# Computed changes to a nanobody against a DUF1902 domain-containing protein

The target is a bacterial DUF1902 domain-containing protein, and the binder is a nanobody.

Target sequence: MNEVLFIRAEWDDEANVWVATSDDVPGLATEADSMEELSAKLRIMVPELLDANGYPDGVDVPYELLARKFFVAQRNAA

Starting nanobody, numbered sequentially along the chain shown: EVQLQASGGGLVQAGGSLRLSCAASRSIVSFDQMGWYRQAPGKQRELVASINSRGIKQYPDSVKGRFAISRDNAENTVYLQMNSLKPEDTAVYYCNTFIEGRTMFWGQGTQVTVSS

Computed backbone of the complex, before any changes:
Amino acid sequence: MNEVLFIRAEWDDEANVWVATSDDVPGLATEADSMEELSAKLRIMVPELLDANGYPDGVDVPYELLARKFFVAQRNAA
Amino acid sequence: EVQLQASGGGLVQAGGSLRLSCAASRSIVSFDQMGWYRQAPGKQRELVASINSRGIKQYPDSVKGRFAISRDNAENTVYLQMNSLKPEDTAVYYCNTFIEGRTMFWGQGTQVTVSS
Repeated sequence: MNEVLFIRAEWDDEANVWVATSDDVPGLATEADSMEELSAKLRIMVPELLDANGYPDGVDVPYELLARKFFVAQRNAA
Repeated sequence: EVQLQASGGGLVQAGGSLRLSCAASRSIVSFDQMGWYRQAPGKQRELVASINSRGIKQYPDSVKGRFAISRDNAENTVYLQMNSLKPEDTAVYYCNTFIEGRTMFWGQGTQVTVSS
């Protein structure tokens, strides 16, 4: 297990939600309308998924949520 | 509360196929995630496939391209199609579900044995 688990949050422009996945937390795939809501779901889901994958219990496991959203600045051509 | 019934295990020769079923005691439409895990003797339990409420699927590299998870909301059942089976796939397979705000619920295991 990595010392710190990394979770990626990517904005889905078609569904208008943040989608969280992770290579460090097998089975994690969830979404929420806001980062605050997503963080709240992860506080429940991450420990449950680690238990499902047989990770040692009784030890706090730090994780980092990294968010990415793509933007395009439109500009007029001269 | 939910009860999960895993079935479809058995003995199969290497290169063969098998389909596992996980039937739920209630509608699965609102389940956040459903998954298949396996555990061979002396090994750590590991994810084999998962599907969430949006249809996002995940597989470890060891089974990617060979296993396919699907859900049938009308039958309240999740399936695991296992193709190109190898002896290393031999394990007890378990299904589970994550319902919003609650701990995971696990079904009983079904044995899969792949002979060489």

The structures here are computed, and each ranking reflects a predicted interface score, not a measured affinity.

## 1. D32N, I56G and N96Y

Round 1 makes three changes to the starting design. In CDR1, Asp32 forms a salt bridge with the target's Lys41 and packs against its Met45. In CDR2, Ile56 makes slight contact with target Val19 and Ala29, and in CDR3, Asn96 grazes target Ala52. The triple variant ranks far lower than the start, which remains the running best. The model finds no reliable placement for it, so there are no new contacts to read. One likely factor is that Asn32 has no charge to offer Lys41, though the three changes are not separated.

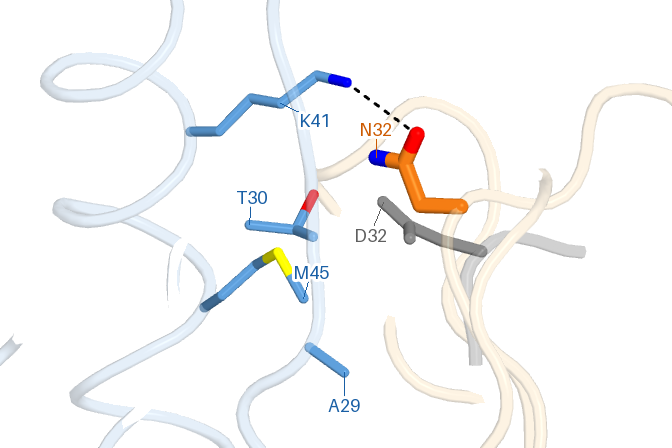
Close-up of D32N, with the old side chain in gray, the new one in orange and target residues Ala29, Thr30, Lys41 and Met45 in blue. Dashes in these pictures mark polar contacts in a single prediction; the text follows the consensus of the predictions, so the two can differ.

## 2. D32Y and M104S

Round 2 returns to Asp32, with its salt bridge to target Lys41, and pairs it with Met104 in CDR3, which packs on target Glu48, Leu49 and Ala52. Predicted affinity falls steeply, and the start is still the running best. Again the binding pose cannot be trusted. The pair removes a negative charge facing a lysine and shortens a greasy side chain, and either loss could plausibly contribute.

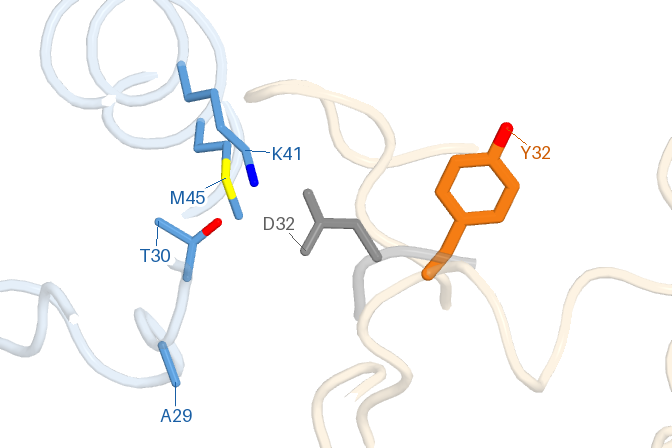
Close-up of D32Y, laid onto the earlier design's pose, with target residues Ala29, Thr30, Lys41 and Met45.

## 3. Q58L, F98L and G101E

In round 3, Gln58 of CDR2 starts with side-chain hydrogen bonds to the backbone of target Gly27 and Leu28. Phe98 of CDR3 packs on target Ile44, Met45 and Glu48, while Gly101 hardly meets Ile44. Together the changes are predicted to be neutral, and the running best is kept. Leu58 packs on Gly27 and Ala29, Leu98 keeps Met45 and Glu48, and Glu101 forms a salt bridge with Lys41. Asp32 loses its own salt bridge to that lysine, so the new charge pair probably replaces an old one and adds little.

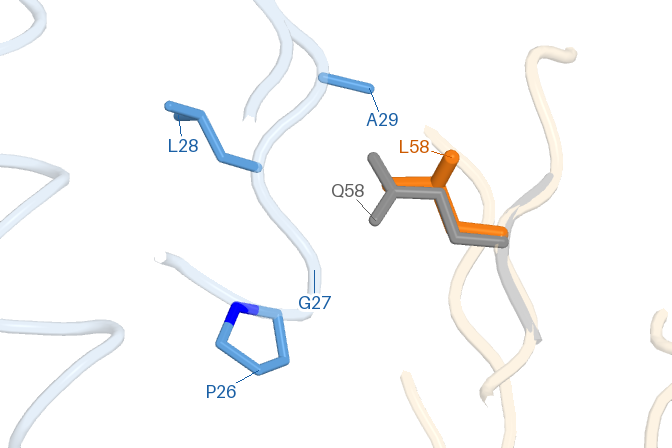
Close-up of Q58L, with target residues Pro26, Gly27, Leu28 and Ala29.

## 4. Q33L and Q58M

Round 4 changes two glutamines of the starting design. The side chain of Gln33, in CDR1, hydrogen-bonds to the backbone of target Gly27 and packs on Met45; that of Gln58 bonds to the backbone of Gly27 and Leu28. The pair is expected to enhance affinity, and both changes carry forward in a new running best. Leu33 now packs on target Ala29, Met45 and Leu49, and Met58 rests on Gly27. The binder's Ser50 gains a hydrogen bond to the Gly27 backbone, while Asn52 loses one to that of Ala29. Nonpolar side chains probably suit this largely nonpolar patch better, but the pair shares the credit.

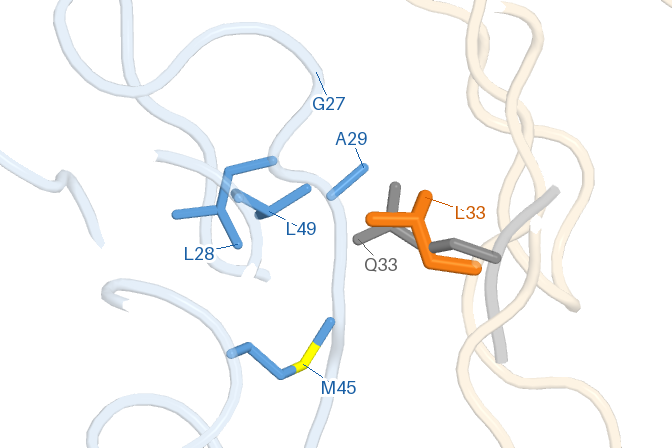
Close-up of Q33L, with target residues Gly27, Leu28, Ala29, Met45 and Leu49.

## 5. N52S

Round 5 makes one change. Asn52, in CDR2, packs on target Ala29 and hydrogen-bonds to Glu31. Predicted affinity rises, and Ser52 joins the running best. Serine keeps both contacts, and the neighboring Arg54 now also packs on target Ala15. The contacts alone hardly explain the gain; a smaller side chain may simply sit more easily against Ala29.

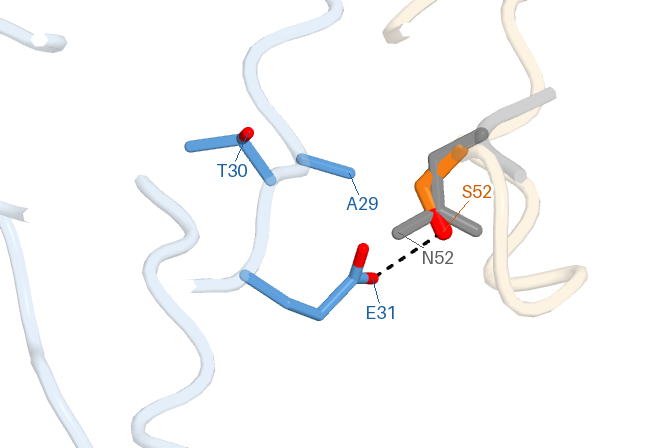
Close-up of N52S, with target residues Ala29, Thr30 and Glu31.

## 6. L33H and F98Q

Round 6 alters two nonpolar residues: Leu33, packed on target Ala29, Met45 and Leu49, and Phe98, packed on Met45, Glu48 and Leu49. The double variant ranks far lower, and neither change is kept. His33 hydrogen-bonds to the backbone of Gly27 and still touches Leu49, but Gln98 retains only Met45. The binder's Ser50 also loses its contacts with Gly27. Polar groups are probably a poor exchange for the buried nonpolar contact, although the round cannot say which change costs more.

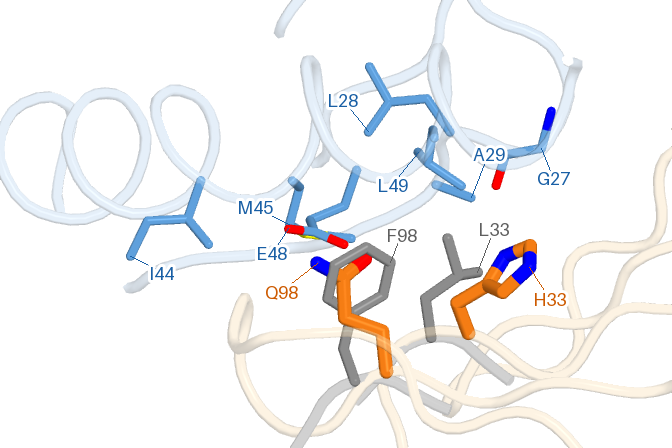
Close-up of L33H and F98Q, with target residues Gly27, Leu28, Ala29, Ile44, Met45, Glu48 and Leu49.

## 7. S52N, R54Y and M104Q

Round 7 restores asparagine at position 52, where Ser52 touches target Ala29 and Glu31. It also replaces Arg54, which packs on Ala15 and Glu31, and Met104, which packs on Glu48, Leu49 and Ala52. The trio is predicted to be strongly deleterious, so the running best stands. Asn52 repeats the serine's contacts and Tyr54 adds target Val17. Gln104 hydrogen-bonds to Glu48 but no longer packs on Leu49 or Ala52. That lost nonpolar contact is a plausible cost, though not an isolated one.

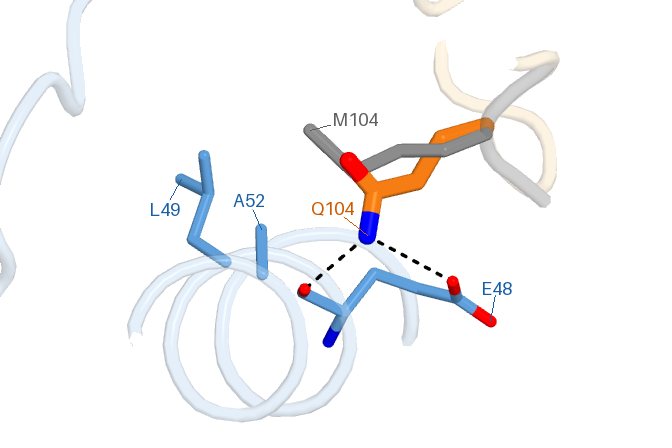
Close-up of M104Q, with target residues Glu48, Leu49 and Ala52.

## 8. S50Y, R54I and F98M

In round 8, Ser50 begins with a side-chain hydrogen bond to the Gly27 backbone, Arg54 with packing on target Ala15 and Glu31, and Phe98 with packing on Met45, Glu48 and Leu49. Predicted affinity is much lower with all three replaced, and the running best is unchanged. Tyr50 packs on Gly27 and Leu49, Ile54 keeps only Glu31, and Met98 loses Leu49. Hydrogen bonds from the binder's Gln44 and Leu47 to target Asn53 disappear too. The larger Tyr50 may disturb the fit nearby, but the three effects cannot be separated.

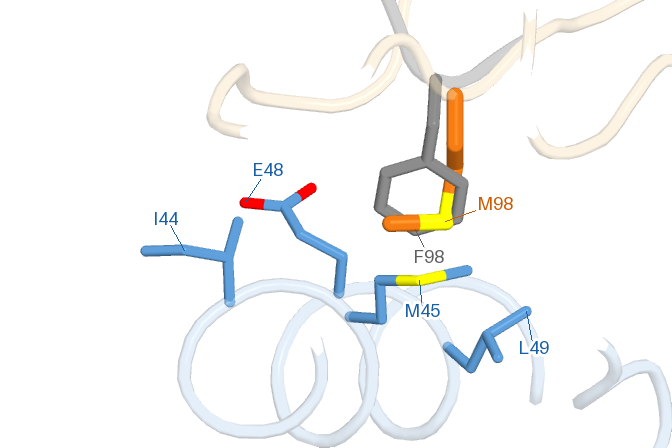
Close-up of F98M, with target residues Ile44, Met45, Glu48 and Leu49.

## 9. L33D and G101T

Round 9 puts an acid in place of Leu33, which packs on target Ala29, Met45 and Leu49, and threonine in place of Gly101, which scarcely meets Ile44. The pair is expected to reduce affinity sharply, and the running best holds. The whole pose shifts. Asp33 reaches target Lys41 and Thr30 but lies near Glu31, while Asp32 comes close to Glu37; Thr101 has no lasting contact. Placing a charge where a nonpolar residue was buried, with like charges nearby, is the probable difficulty.

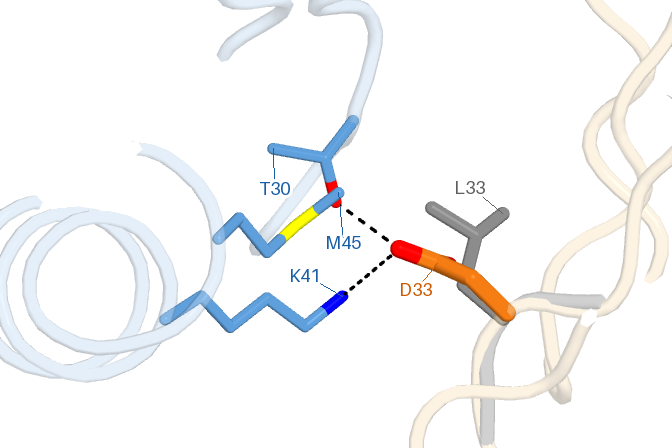
Close-up of L33D, with the old binder laid onto the new pose and target residues Thr30, Lys41 and Met45.

## 10. R54Y and I56V

Round 10 works within CDR2. Arg54 packs on target Ala15 and Glu31, and Ile56 on Val19 and Ala29. This pair ranks higher, and both changes enter the running best. Tyr54 keeps Ala15 and Glu31 and adds Val17, whereas Val56 retains only Ala29. The tyrosine's aromatic ring likely offers more nonpolar surface to this strand, but the effect of Val56 is not tested separately.

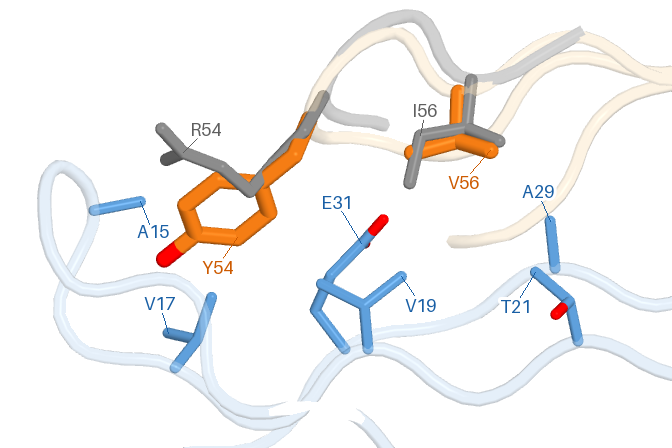
Close-up of R54Y and I56V, with target residues Ala15, Val17, Val19, Thr21, Ala29 and Glu31.

## 11. S53G and F98E

Round 11 removes the side chain of Ser53, which hydrogen-bonds to target Glu31, and replaces Phe98, which packs on Met45, Glu48 and Leu49. Predicted affinity drops by a large margin, leaving the running best in place. No dependable pose emerges. An acid at position 98 would probably be unwelcome beside target Glu48, although the loss of Ser53 may also matter.

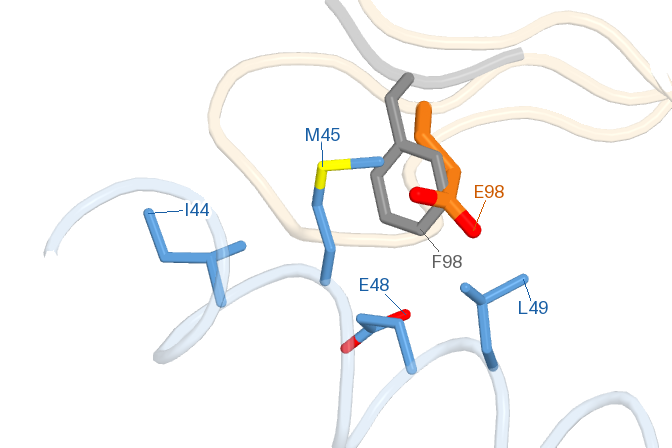
Close-up of F98E, laid onto the earlier design's pose, with target residues Ile44, Met45, Glu48 and Leu49.

## 12. L33F

Round 12 tests position 33 alone, exchanging Leu33, with its contacts to target Ala29, Met45 and Leu49, for a larger nonpolar residue. The variant ranks far lower, and leucine stays in the running best. Phe33 packs on Gly27 and Leu49 but gives up Ala29 and Met45. Since both side chains are nonpolar, the larger size of the ring is the likely problem.

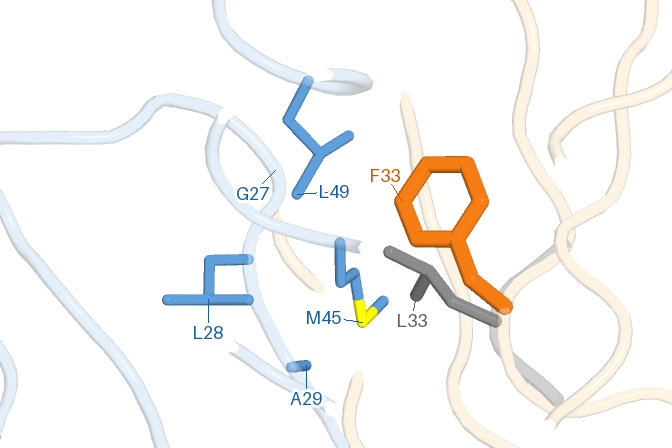
Close-up of L33F, with target residues Gly27, Leu28, Ala29, Met45 and Leu49.

## 13. M58N, F98W and T103K

Round 13 changes Met58, which packs on target Gly27; Phe98, which packs on Met45, Glu48 and Leu49; and Thr103, which packs on Glu48. Together they are predicted to be highly deleterious, and the running best does not move. Yet Asn58 gains a hydrogen bond to the Leu28 backbone, and Trp98 touches Lys41, Ile44, Met45 and Glu48, with a hydrogen bond to the last. Lys103 makes only slight contact with Glu48. These contacts do not explain so large a fall.

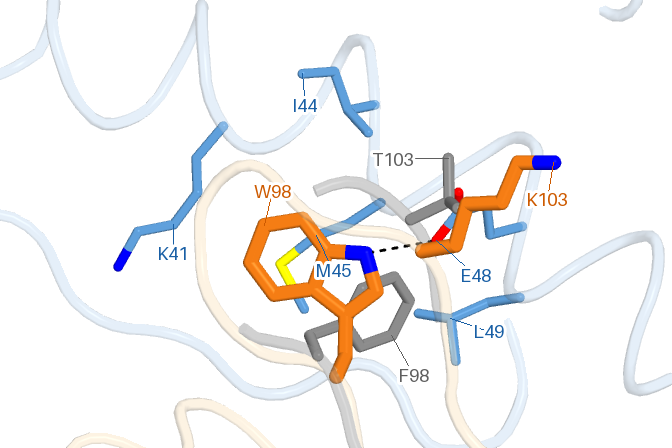
Close-up of F98W and T103K, with target residues Lys41, Ile44, Met45, Glu48 and Leu49.

## 14. S52H and M104Y

Round 14 replaces Ser52, which packs on target Ala29 and hydrogen-bonds to Glu31, and Met104, which packs on Glu48 and Ala52. Predicted affinity is far lower, and both original residues remain in the running best. The model gives no pose worth interpreting. Both newcomers are bulky rings, so crowding is a reasonable suspicion, but it cannot be assigned to either position.

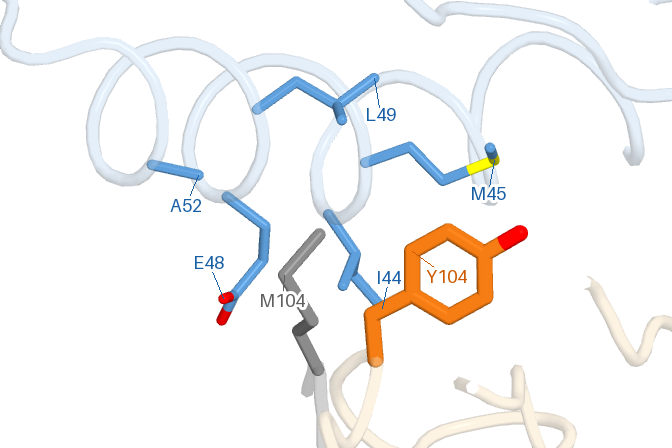
Close-up of M104Y, with target residues Ile44, Met45, Glu48, Leu49 and Ala52.

## 15. S53R, E100D and T103G

Round 15 changes Ser53, which hydrogen-bonds to target Glu31; Glu100, which has no lasting contact; and Thr103, which packs on Glu48. The trio is predicted to be beneficial, and all three changes join the running best. Arg53 only brushes Glu31 and Gly103 touches nothing steadily, but Asp100 packs on target Lys41, as do Asp32 and Phe98. Gathering negative charge around that lysine probably helps, though no single change can claim the gain.

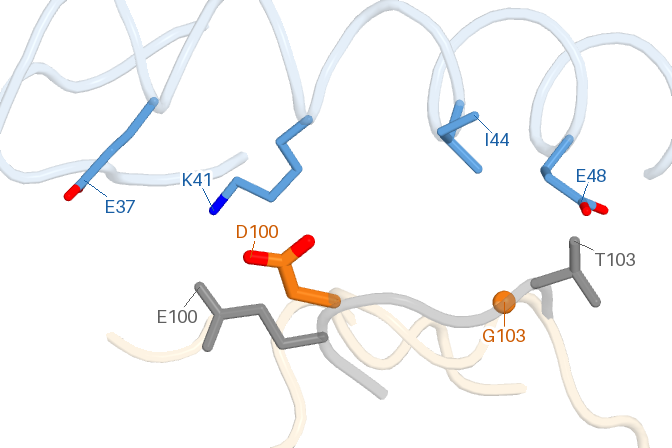
Close-up of E100D and T103G, with target residues Glu37, Lys41, Ile44 and Glu48.

## 16. D32Y and F98Y

Round 16 replaces Asp32, which has a salt bridge to target Lys41 and a hydrogen bond to Thr30, and Phe98, which packs on Lys41, Ile44, Met45 and Glu48. The two changes are expected to reduce affinity greatly, and the running best keeps both original residues. Tyr32 still packs on Lys41 but without the salt bridge, and Tyr98 loses its contact with that lysine. The missing opposite charge is a likely contributor, with the share of Tyr98 unresolved.

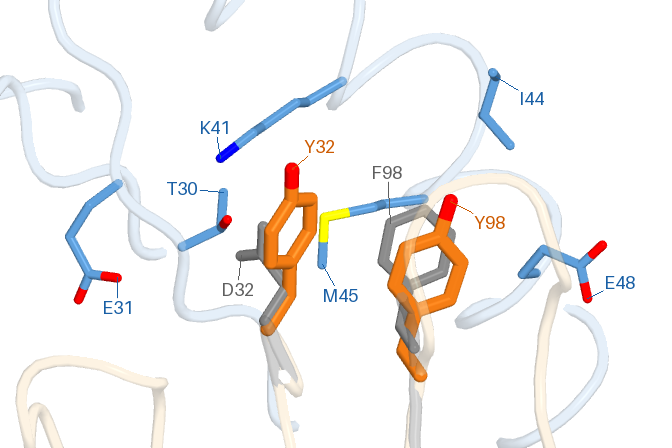
Close-up of F98Y and D32Y, with target residues Thr30, Glu31, Lys41, Ile44, Met45 and Glu48.

## 17. Y54H, M58S and F98Y

Round 17 alters Tyr54, which packs on target Ala15, Val17 and Glu31; Met58, which packs on Thr21 and Gly27; and Phe98, which packs on Lys41, Ile44, Met45 and Glu48. Predicted affinity is lower, though the drop is not among the largest, and the running best survives. His54 keeps only Glu31, Ser58 only Gly27, and Tyr98 only Met45 and Glu48. All three lose contact, and the reduced nonpolar surface probably matters.

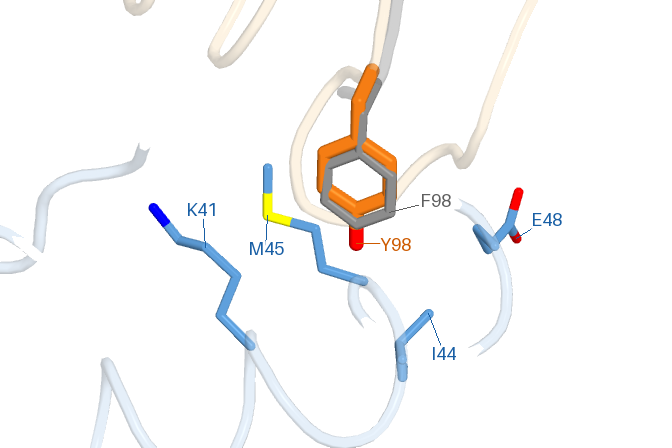
Close-up of F98Y, with target residues Lys41, Ile44, Met45 and Glu48.

## 18. S52Y and M58L

Round 18 enlarges Ser52, which packs on target Ala29 and hydrogen-bonds to Glu31, and replaces Met58, which packs on Thr21 and Gly27, with leucine. The pair ranks far lower, and neither change is adopted. No credible pose is found. Tyrosine is much larger than serine, so crowding near Ala29 is the likelier concern, but the pairing leaves this open.

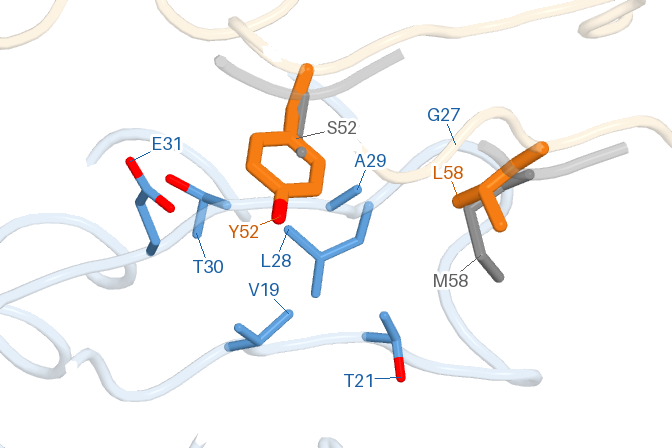
Close-up of M58L and S52Y, with target residues Val19, Thr21, Gly27, Leu28, Ala29, Thr30 and Glu31.

## The best design

The overall best is the design from round 15, predicted to rank far above the start. It carries Q33L, N52S, S53R, R54Y, I56V, Q58M, E100D and T103G.

Final sequence: EVQLQASGGGLVQAGGSLRLSCAASRSIVSFDLMGWYRQAPGKQRELVASISRYGVKMYPDSVKGRFAISRDNAENTVYLQMNSLKPEDTAVYYCNTFIDGRGMFWGQGTQVTVSS

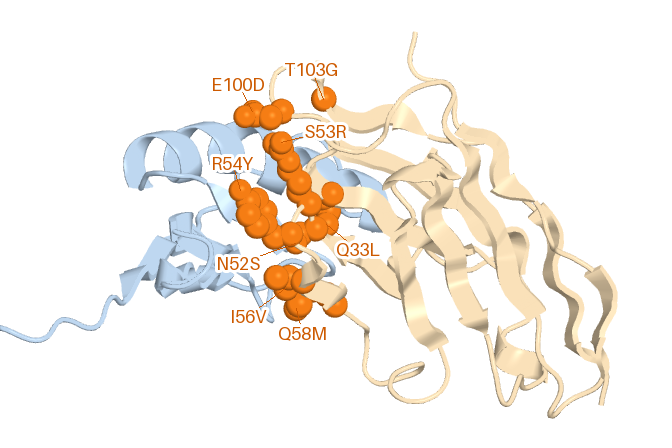
The whole final complex, with the target in pale blue, the binder in pale orange and the side chains that differ from the start as orange spheres.

## What this target wants from a binder

The predictions favor a compact nonpolar residue at binder position 33, against target Ala29, Met45 and Leu49. Leucine serves there; phenylalanine fails on its own, and histidine and aspartate fail in combinations. At position 52, serine is the one gain seen in isolation. Asparagine makes similar contacts but ranks lower, and the variants with histidine or tyrosine there do badly, so bulk is best avoided.

Near target Lys41, the predictions favor acids. Asp32 is worth keeping, since every variant that replaces it ranks far lower, always with other changes present. Asp100 arrives in a successful trio, so its own value is uncertain.

Phe98 covers target Ile44, Met45 and Glu48. Leucine there is part of a neutral round, while glutamine, methionine, glutamate, tryptophan and tyrosine appear only in losing combinations. Keeping phenylalanine is the cautious choice. Met104 deserves similar caution: serine, glutamine and tyrosine all accompany large predicted losses.

Along the target's strands, Tyr54 and Met58 belong to the best design and offer nonpolar surface to Ala15, Val17, Thr21 and Gly27. Their separate contributions remain unproven, and Tyr54 also appears in one losing trio. Ser50 and the framework residues Gln44, Arg45 and Leu47 supply hydrogen bonds to target backbone, and the predictions give no reason to disturb them.